The target is a NADAR domain-containing protein from Gammaproteobacteria.

Target sequence: MFTANLAMEKAFQFSRFDLSNPLSTCSAHPILLDDENWLTCEHYVQAKTLRSAQHAQKVASLPTGEKAYAYGKAWYRANIADYKTTAPIMMKRALYTKVQMYEEVREALFATEDRLIVETSQYDYFWGIGRDQRGLNHIGKAWMDIRDKLQAAS

Starting minibinder: QSPAGFDEEDPAFQAYLRRFIRRARRQGLAAAIRRARKAMEDKDSPDPEKQIRFVESVFRKLQ

Modelled complex:
Amino acid sequence: MFTANLAMEKAFQFSRFDLSNPLSTCSAHPILLDDENWLTCEHYVQAKTLRSAQHAQKVASLPTGEKAYAYGKAWYRANIADYKTTAPIMMKRALYTKVQMYEEVREALFATEDRLIVETSQYDYFWGIGRDQRGLNHIGKAWMDIRDKLQAAS
Amino acid sequence: QSPAGFDEEDPAFQAYLRRFIRRARRQGLAAAIRRARKAMEDKDSPDPEKQIRFVESVFRKLQ
Repeated sequence: MFTANLAMEKAFQFSRFDLSNPLSTCSAHPILLDDENWLTCEHYVQAKTLRSAQHAQKVASLPTGEKAYAYGKAWYRANIADYKTTAPIMMKRALYTKVQMYEEVREALFATEDRLIVETSQYDYFWGIGRDQRGLNHIGKAWMDIRDKLQAAS
Repeated sequence: QSPAGFDEEDPAFQAYLRRFIRRARRQGLAAAIRRARKAMEDKDSPDPEKQIRFVESVFRKLQ
């Protein structure tokens, strides 16, 4: 359980939809992964976690990460069966690729130093912290894991 | 209707609605609602009861 007020005051907080923040999954930092170009990390994760190949192909073609997110969030488009296991793996793959491809992303990540990293999605309890701070924060966890890995290698 | 960009004209939504109605006719409205609620929970959809009332109302209008 995330301890609310004090930890949040000291945390690095960001929105996955803040395009000016290089840590955003929707920022316009195209990645090359699985032999394919993806306009954003969000496109990759949505395409790899939608059950229907037709929906995965469509989401990959959308013009922005925000549109890819909205497309994949629709409840009538089913997730893959093992979403809770696979989706964090796919997100970490995408974010690791992004930080390796872009110096500004790497610099933004290291500027968080040793702070808790929190994605502030109000409605997404899996990826962000949610509105009552009980979310799993999988995006923030992925970034902290990547940060730790890169700091150990330097 | 849905904060996540619900579009009544979306072919995927229309296909889902047809399946919902077919399931409700074959297996009962309660079974169809349980499946729709699970889909909404899997996506952390906001206000799933409002969305369930919408699809339920469509079914009842067709009876």

Everything said here about binding was inferred from predicted structures, with no structure or outcome measured.

## Step 1: P3F + A12D + M40F

The binder's Pro3 lay in a loop without steady target contact, while Ala12 in helix 1 rested on target Tyr76 and Met40 in helix 2 on Trp75. The variant was a better predicted binder, and all three substitutions were kept.

Phe3 reached target Tyr69, and Phe40 stayed on Trp75. Asp12 kept the Tyr76 contact and added a hydrogen bond to His55 and a salt bridge to Arg77, although binder Lys43 lost its bond to the Ala74 backbone. The charge pairing plausibly helped, but no substitution was tested alone.

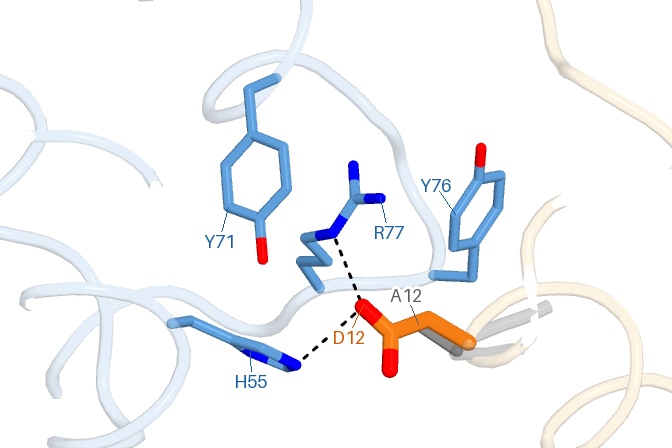
A12D beside target His55, Tyr76 and Arg77, with the old side chain gray, the new one orange and target residues blue. Throughout, dashed lines are the polar contacts of just the one model drawn; the text counts only contacts that most of the models share.

## Step 2: D12N + Y16F + D42W

Binder Asp12 engaged target His55, Tyr76 and Arg77, Tyr16 lay against Trp75 and Tyr76, and Asp42 in helix 2 grazed Asn79. Predicted affinity decreased sharply, and no reliable placement emerged. Asparagine can hydrogen-bond but cannot form a salt bridge, which may have mattered, as might the bulk of Trp42.

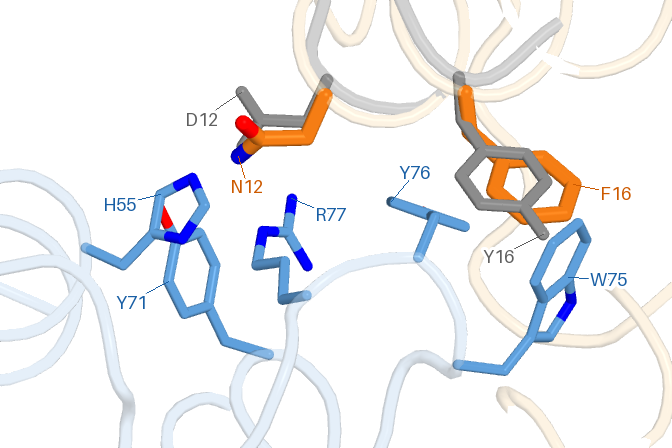
D12N and Y16F laid onto the earlier pose, near target His55, Trp75, Tyr76 and Arg77.

## Step 3: F3H + D10Q + D44Q

These binder loop positions covered Phe3 on target Tyr69, Asp10 bonded to Tyr76 and paired with Arg77, and Asp44, which bonded to the Tyr125 backbone close to the like-charged Asp124. This was a far poorer predicted binder, with an uncertain pose. Any relief of repulsion at position 44 may have been outweighed by neutralizing Asp10.

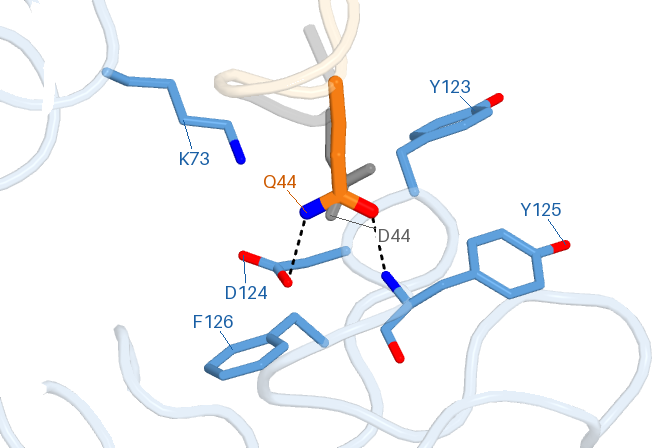
D44Q near target Tyr123, Asp124 and Tyr125.

## Step 4: F40Y + K43R

Binder Phe40 sat on target Trp75. Lys43, also in helix 2, nestled along the target loop, hydrogen-bonding to Asn79 and the backbones of Gly72, Lys73 and Arg77. The changes were predicted to weaken binding and left the docking in doubt. Arginine keeps the charge, but its broad, flat tip may not fit a site suited to lysine's compact amine; Tyr40's hydroxyl could also have interfered.

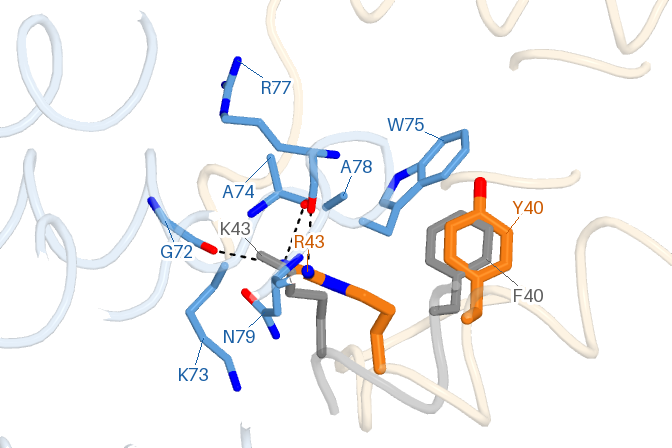
K43R and F40Y at the target stretch from Gly72 to Asn79.

## Step 5: D12A + F13L + A39I

Alongside the binder's Asp12, partner of target Arg77, Phe13 in helix 1 leaned on Trp75 and Tyr76, and Ala39 in helix 2 brushed Trp75. The modelled interface deteriorated badly, leaving no dependable pose. The starting design had docked with Ala12, so losing the Phe13 ring or crowding position 39 probably contributed.

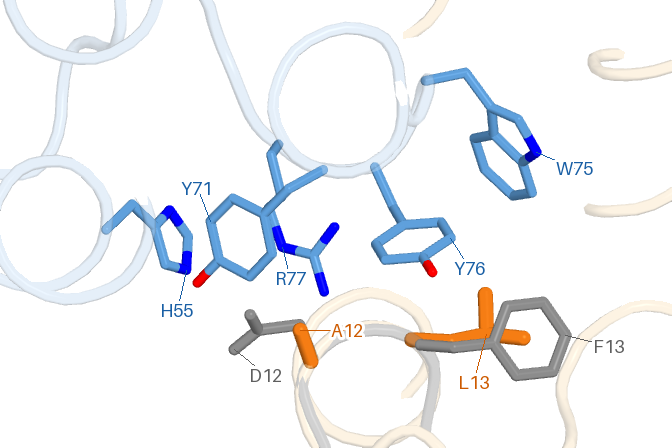
D12A and F13L near target His55, Trp75, Tyr76 and Arg77.

## Step 6: D12S + F13Y + D44G

This step replaced binder Asp12 at target His55 and Arg77, Phe13 on Trp75 and Tyr76, and Asp44 at the Tyr125 backbone. Binding was predicted to weaken greatly, and the binder could not be placed with confidence. Serine gave up the charge, tyrosine brought a hydroxyl to an aromatic contact, and glycine may have loosened the loop; their effects could not be separated.

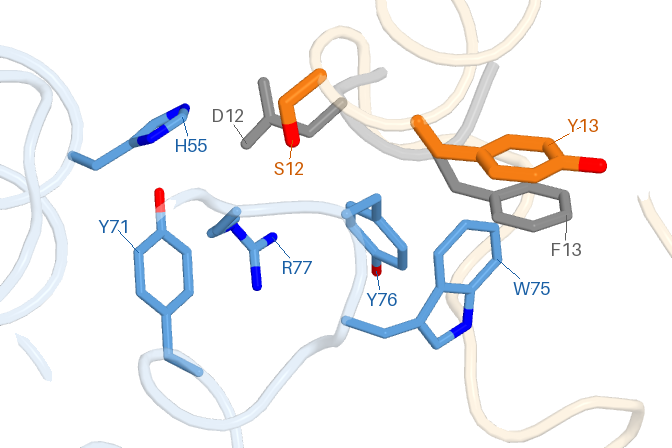
D12S and F13Y beside target His55, Trp75, Tyr76 and Arg77.

## Step 7: Q1N + Y16F + S45D

The binder's terminal Gln1 skimmed target Glu66, Tyr16 contacted Trp75 and Tyr76, and the loop residue Ser45 only grazed Trp75. Predicted affinity increased greatly, making this the best design so far.

Phe16 retained both aromatic partners, Asn1 had no steady contact and Asp45 remained marginal. Binder Phe6 and Gln51 now packed against Trp75, while Asp10 lost its hydrogen bond to Tyr76. Removing the hydroxyl may have let the binder settle more closely around Trp75, though the other changes could share the credit. Y16F alone was therefore unlikely to explain step 2.

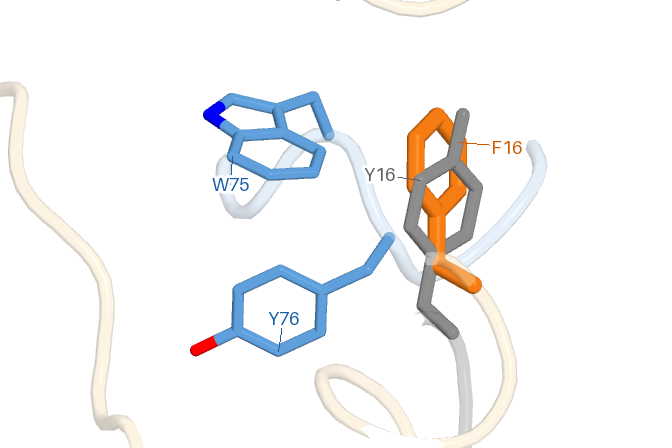
Y16F against target Trp75 and Tyr76.

## Step 8: D12A + F40P

Binder Asp12 still held target His55 and Arg77, and Phe40 lay on Trp75. The result was a much poorer predicted binder without a credible pose. Besides the lost salt bridge, proline removed an aromatic surface and, lacking a backbone NH, probably disturbed helix 2.

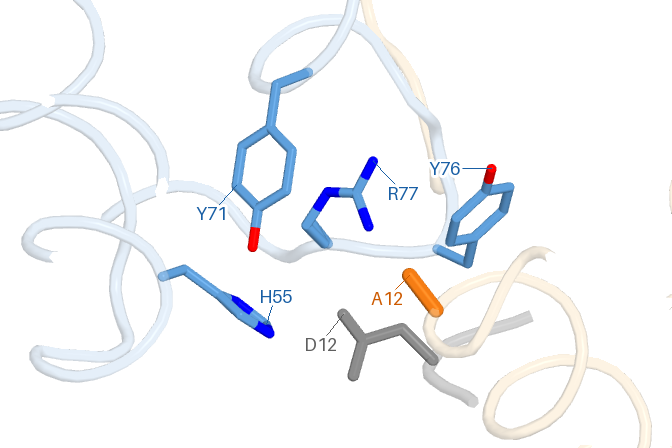
D12A laid onto the earlier pose, near target His55, Tyr76 and Arg77.

## Step 9: F6L + F16W

Binder Phe6, in the N-terminal loop, and Phe16 both touched target Trp75 and Tyr76. The modelled interface improved, and both substitutions were carried forward. Trp16 contacted both rings, whereas Leu6 touched only Tyr76. The larger indole may have covered the pair more fully, with the smaller leucine making room.

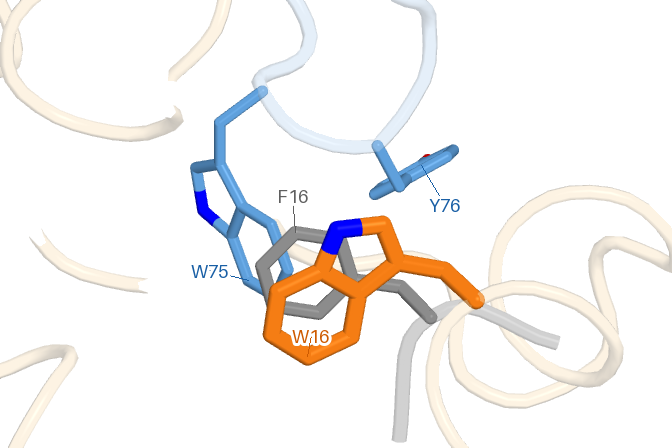
F16W against target Trp75 and Tyr76.

## Step 10: F3S + D42N + K43Y

By now binder Phe3 only skimmed target Tyr69 and Ala70, Asp42 bonded through its backbone to Asn79, and Lys43 kept its network along the loop. Predicted affinity decreased steeply, with no trustworthy placement. Tyr43 was the likeliest cause, since a rigid phenol cannot donate hydrogen bonds in several directions as lysine's amine does.

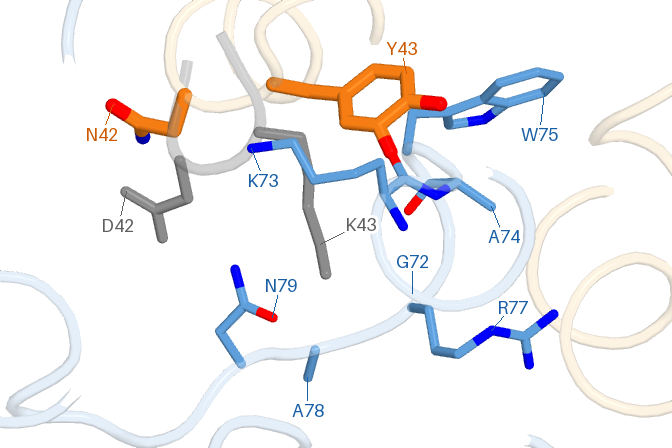
K43Y and D42N along target residues Gly72 to Asn79.

## Step 11: K43R + D45H + V55K

Binder Lys43 was bonded into the target loop, while Asp45 and the helix 3 residue Val55 made glancing contact with Trp75. The set was predicted to weaken binding severely, and the pose became unreliable. As in step 4, positive charge at position 43 seemed insufficient, though Lys55 may also have upset nonpolar packing.

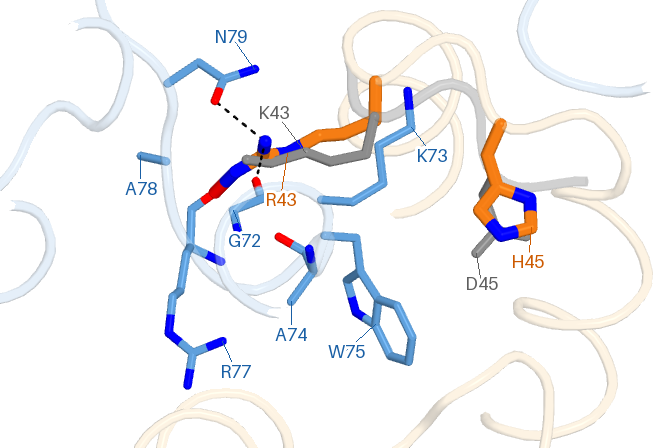
K43R and D45H near target residues Gly72 to Asn79.

## Step 12: K43W + P46E + Q51R

Besides Lys43 in its loop site, this step changed binder Pro46, a loop residue on target Tyr123, and Gln51 in helix 3, which packed and hydrogen-bonded with Trp75. The modelled interface deteriorated markedly, and the pose shifted.

Trp43 lay against target Lys73, Ala74 and Trp75 without lysine's hydrogen bonds. Arg51 touched Trp75 but no longer bonded to it, and Glu46 hardly reached Tyr123. Binder Asp12 also lost its packing on His55, and Asp42 its bond to Asn79. Bulk apparently could not replace well-aimed polar contacts.

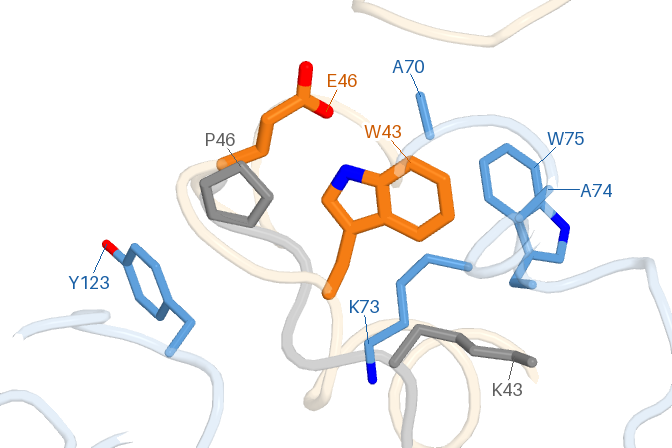
K43W and P46E near target Lys73, Ala74, Trp75 and Tyr123, with the old binder laid onto the new pose.

## Step 13: F3H + D10T + K43D

Binder Phe3 was at the fringe by target Tyr69, Asp10 paired with Arg77, and Lys43 bonded to the target backbone. This variant was a far poorer predicted binder and could not be docked reliably. Threonine removed a salt bridge, and Asp43 would offer a negative charge to carbonyl oxygens that favor a donor.

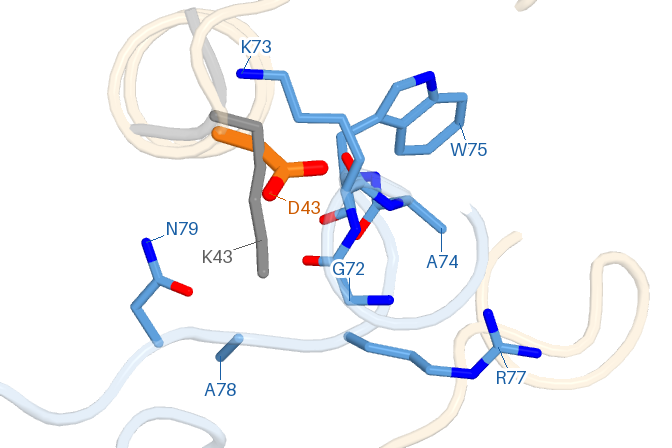
K43D laid onto the earlier pose, beside target residues Gly72 to Asn79.

## Step 14: S2E + L6F

In the binder's N-terminal loop, Ser2 had no steady partner and Leu6 touched target Tyr76. Predicted affinity was essentially unchanged, so the best design so far stayed in place.

Glu2 packed against target Phe17 and Ser121 to Tyr123, bonding to the Gln122 and Tyr123 backbones and, through its own backbone, to Tyr69. Phe6 regained Trp75, and binder Ala4 met Ala70. Ordering a flexible terminus and shielding a carboxylate from water may have cost as much as these contacts returned.

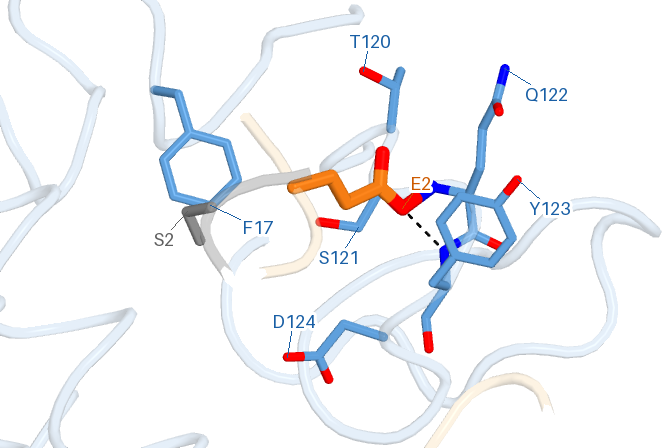
S2E near target Phe17, Ser121, Gln122 and Tyr123, with the old binder laid onto the new pose.

## Step 15: D12H + A39I + Q51F

Binder Asp12 engaged target His55 and Arg77, Ala39 grazed Trp75, and Gln51 hydrogen-bonded to it. Binding was predicted to weaken sharply, with no convincing pose. Histidine cannot supply the negative charge, phenylalanine cannot make glutamine's bond, and the bulkier residues may have crowded Trp75.

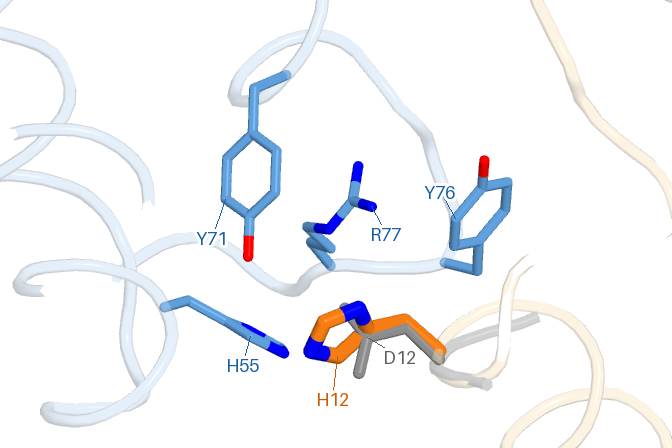
D12H laid onto the earlier pose, near target His55, Tyr76 and Arg77.

## Step 16: D10Q + D12M

Both binder aspartates packed on target Tyr76 and formed salt bridges with Arg77. Replacing them decreased predicted affinity greatly and left the placement uncertain. With only this pair changed, the result was the clearest sign that Arg77 favors an acidic partner, although it could not rank the two positions.

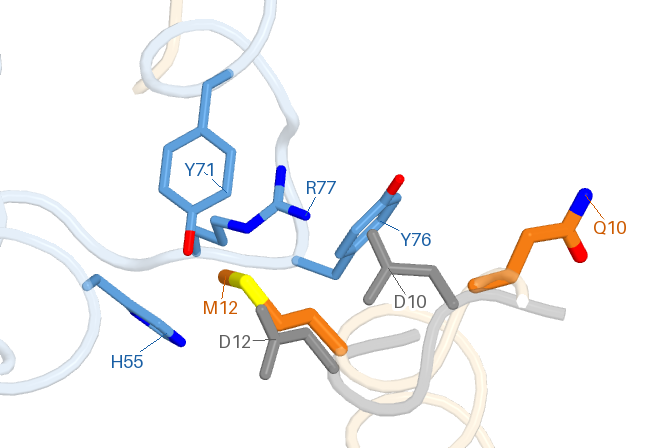
D12M and D10Q laid onto the earlier pose, beside target His55, Tyr76 and Arg77.

## Step 17: F40T + K43L

On the binder's helix 2, Phe40 covered target Trp75 and Lys43 reached into the adjoining loop. The modelled interface deteriorated severely, and no firm pose remained. Leucine could mimic lysine's nonpolar stem but not its amine, while threonine offered Trp75 little surface.

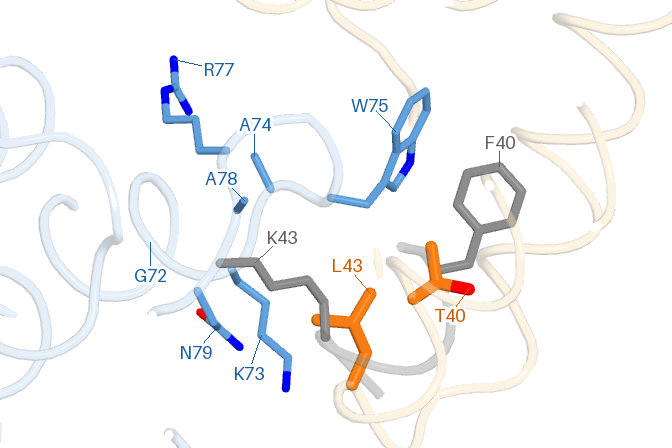
K43L and F40T laid onto the earlier pose, along target residues Gly72 to Asn79.

## Step 18: F3E + W16Y + V55L

Binder Phe3 brushed target Tyr69 and Ala70, Trp16 lay on Trp75 and Tyr76, and Val55 skimmed Trp75. The variant was a poorer predicted binder. Glu3 had no steady contact, Leu55 stayed peripheral and Tyr16 kept both partners. Together with steps 7 and 9, this suggested that tyrosine suits position 16 less well than tryptophan, without isolating the effect.

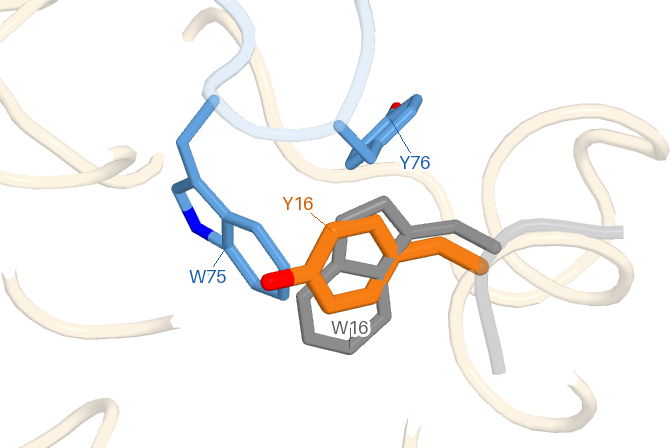
W16Y against target Trp75 and Tyr76.

## Step 19: D42E + F59L

Binder Asp42 bonded through its backbone to target Asn79, and Phe59 in helix 3 had no steady target contact. The pair was predicted to weaken binding. Glu42 kept the bond and Leu59 stayed off the interface, so the contacts did not explain the decline; altered packing within the binder was one possibility.

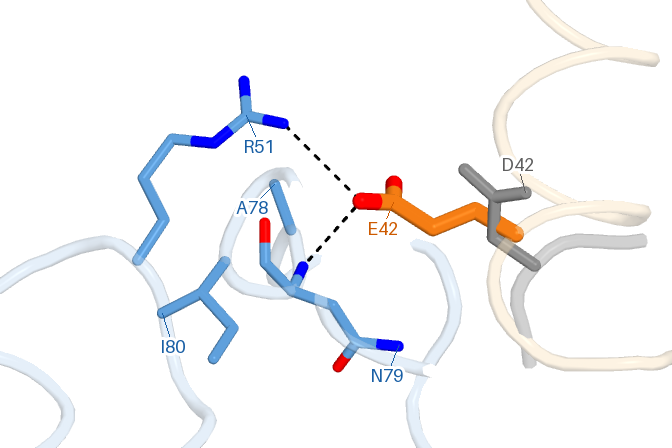
D42E near target Arg51, Ala78, Asn79 and Ile80.

## What the predictions favor

The best design overall came from step 9. It carried Q1N + P3F + F6L + A12D + Y16W + M40F + S45D and was a far better predicted binder than the start, with a confidently modelled interface.

Final sequence: NSFAGLDEEDPDFQAWLRRFIRRARRQGLAAAIRRARKAFEDKDDPDPEKQIRFVESVFRKLQ

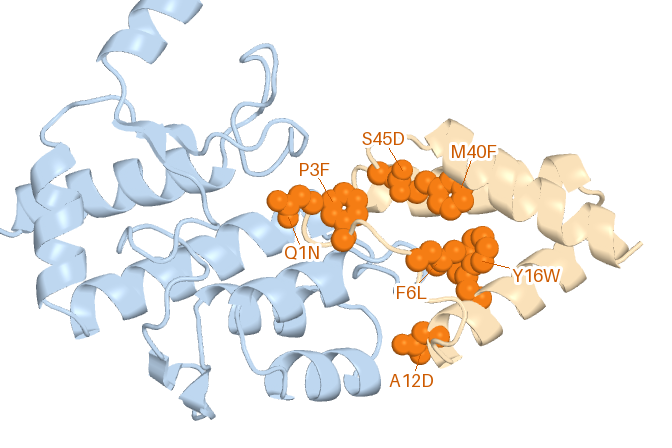
The final complex, with the target pale blue, the binder pale orange and side chains that differ from the start as orange spheres.

The predictions favor a nonpolar cradle for target Trp75 and Tyr76, built from binder Phe13, Trp16 and Phe40, with Leu6 at its edge and Gln51 hydrogen-bonding to Trp75. Beside it, they favor aspartates at binder positions 10 and 12 for target Arg77, with Asp12 also reaching His55. Position 43 appears to need lysine, whose slender chain delivers an amine to the target's backbone carbonyls and Asn79; every variant that replaced it fared worse, even with arginine. The binder's Asp42 backbone at Asn79 and Pro46 on Tyr123 complete the rim.

Because substitutions always came in groups, these preferences remain inferences. They argue against neutralizing the acidic pair, shrinking the aromatic residues at positions 13 and 40, or putting proline in helix 2. Extra N-terminal contacts brought no predicted gain, and the variants that removed the charge of Asp44, near target Asp124, offered no support for doing so.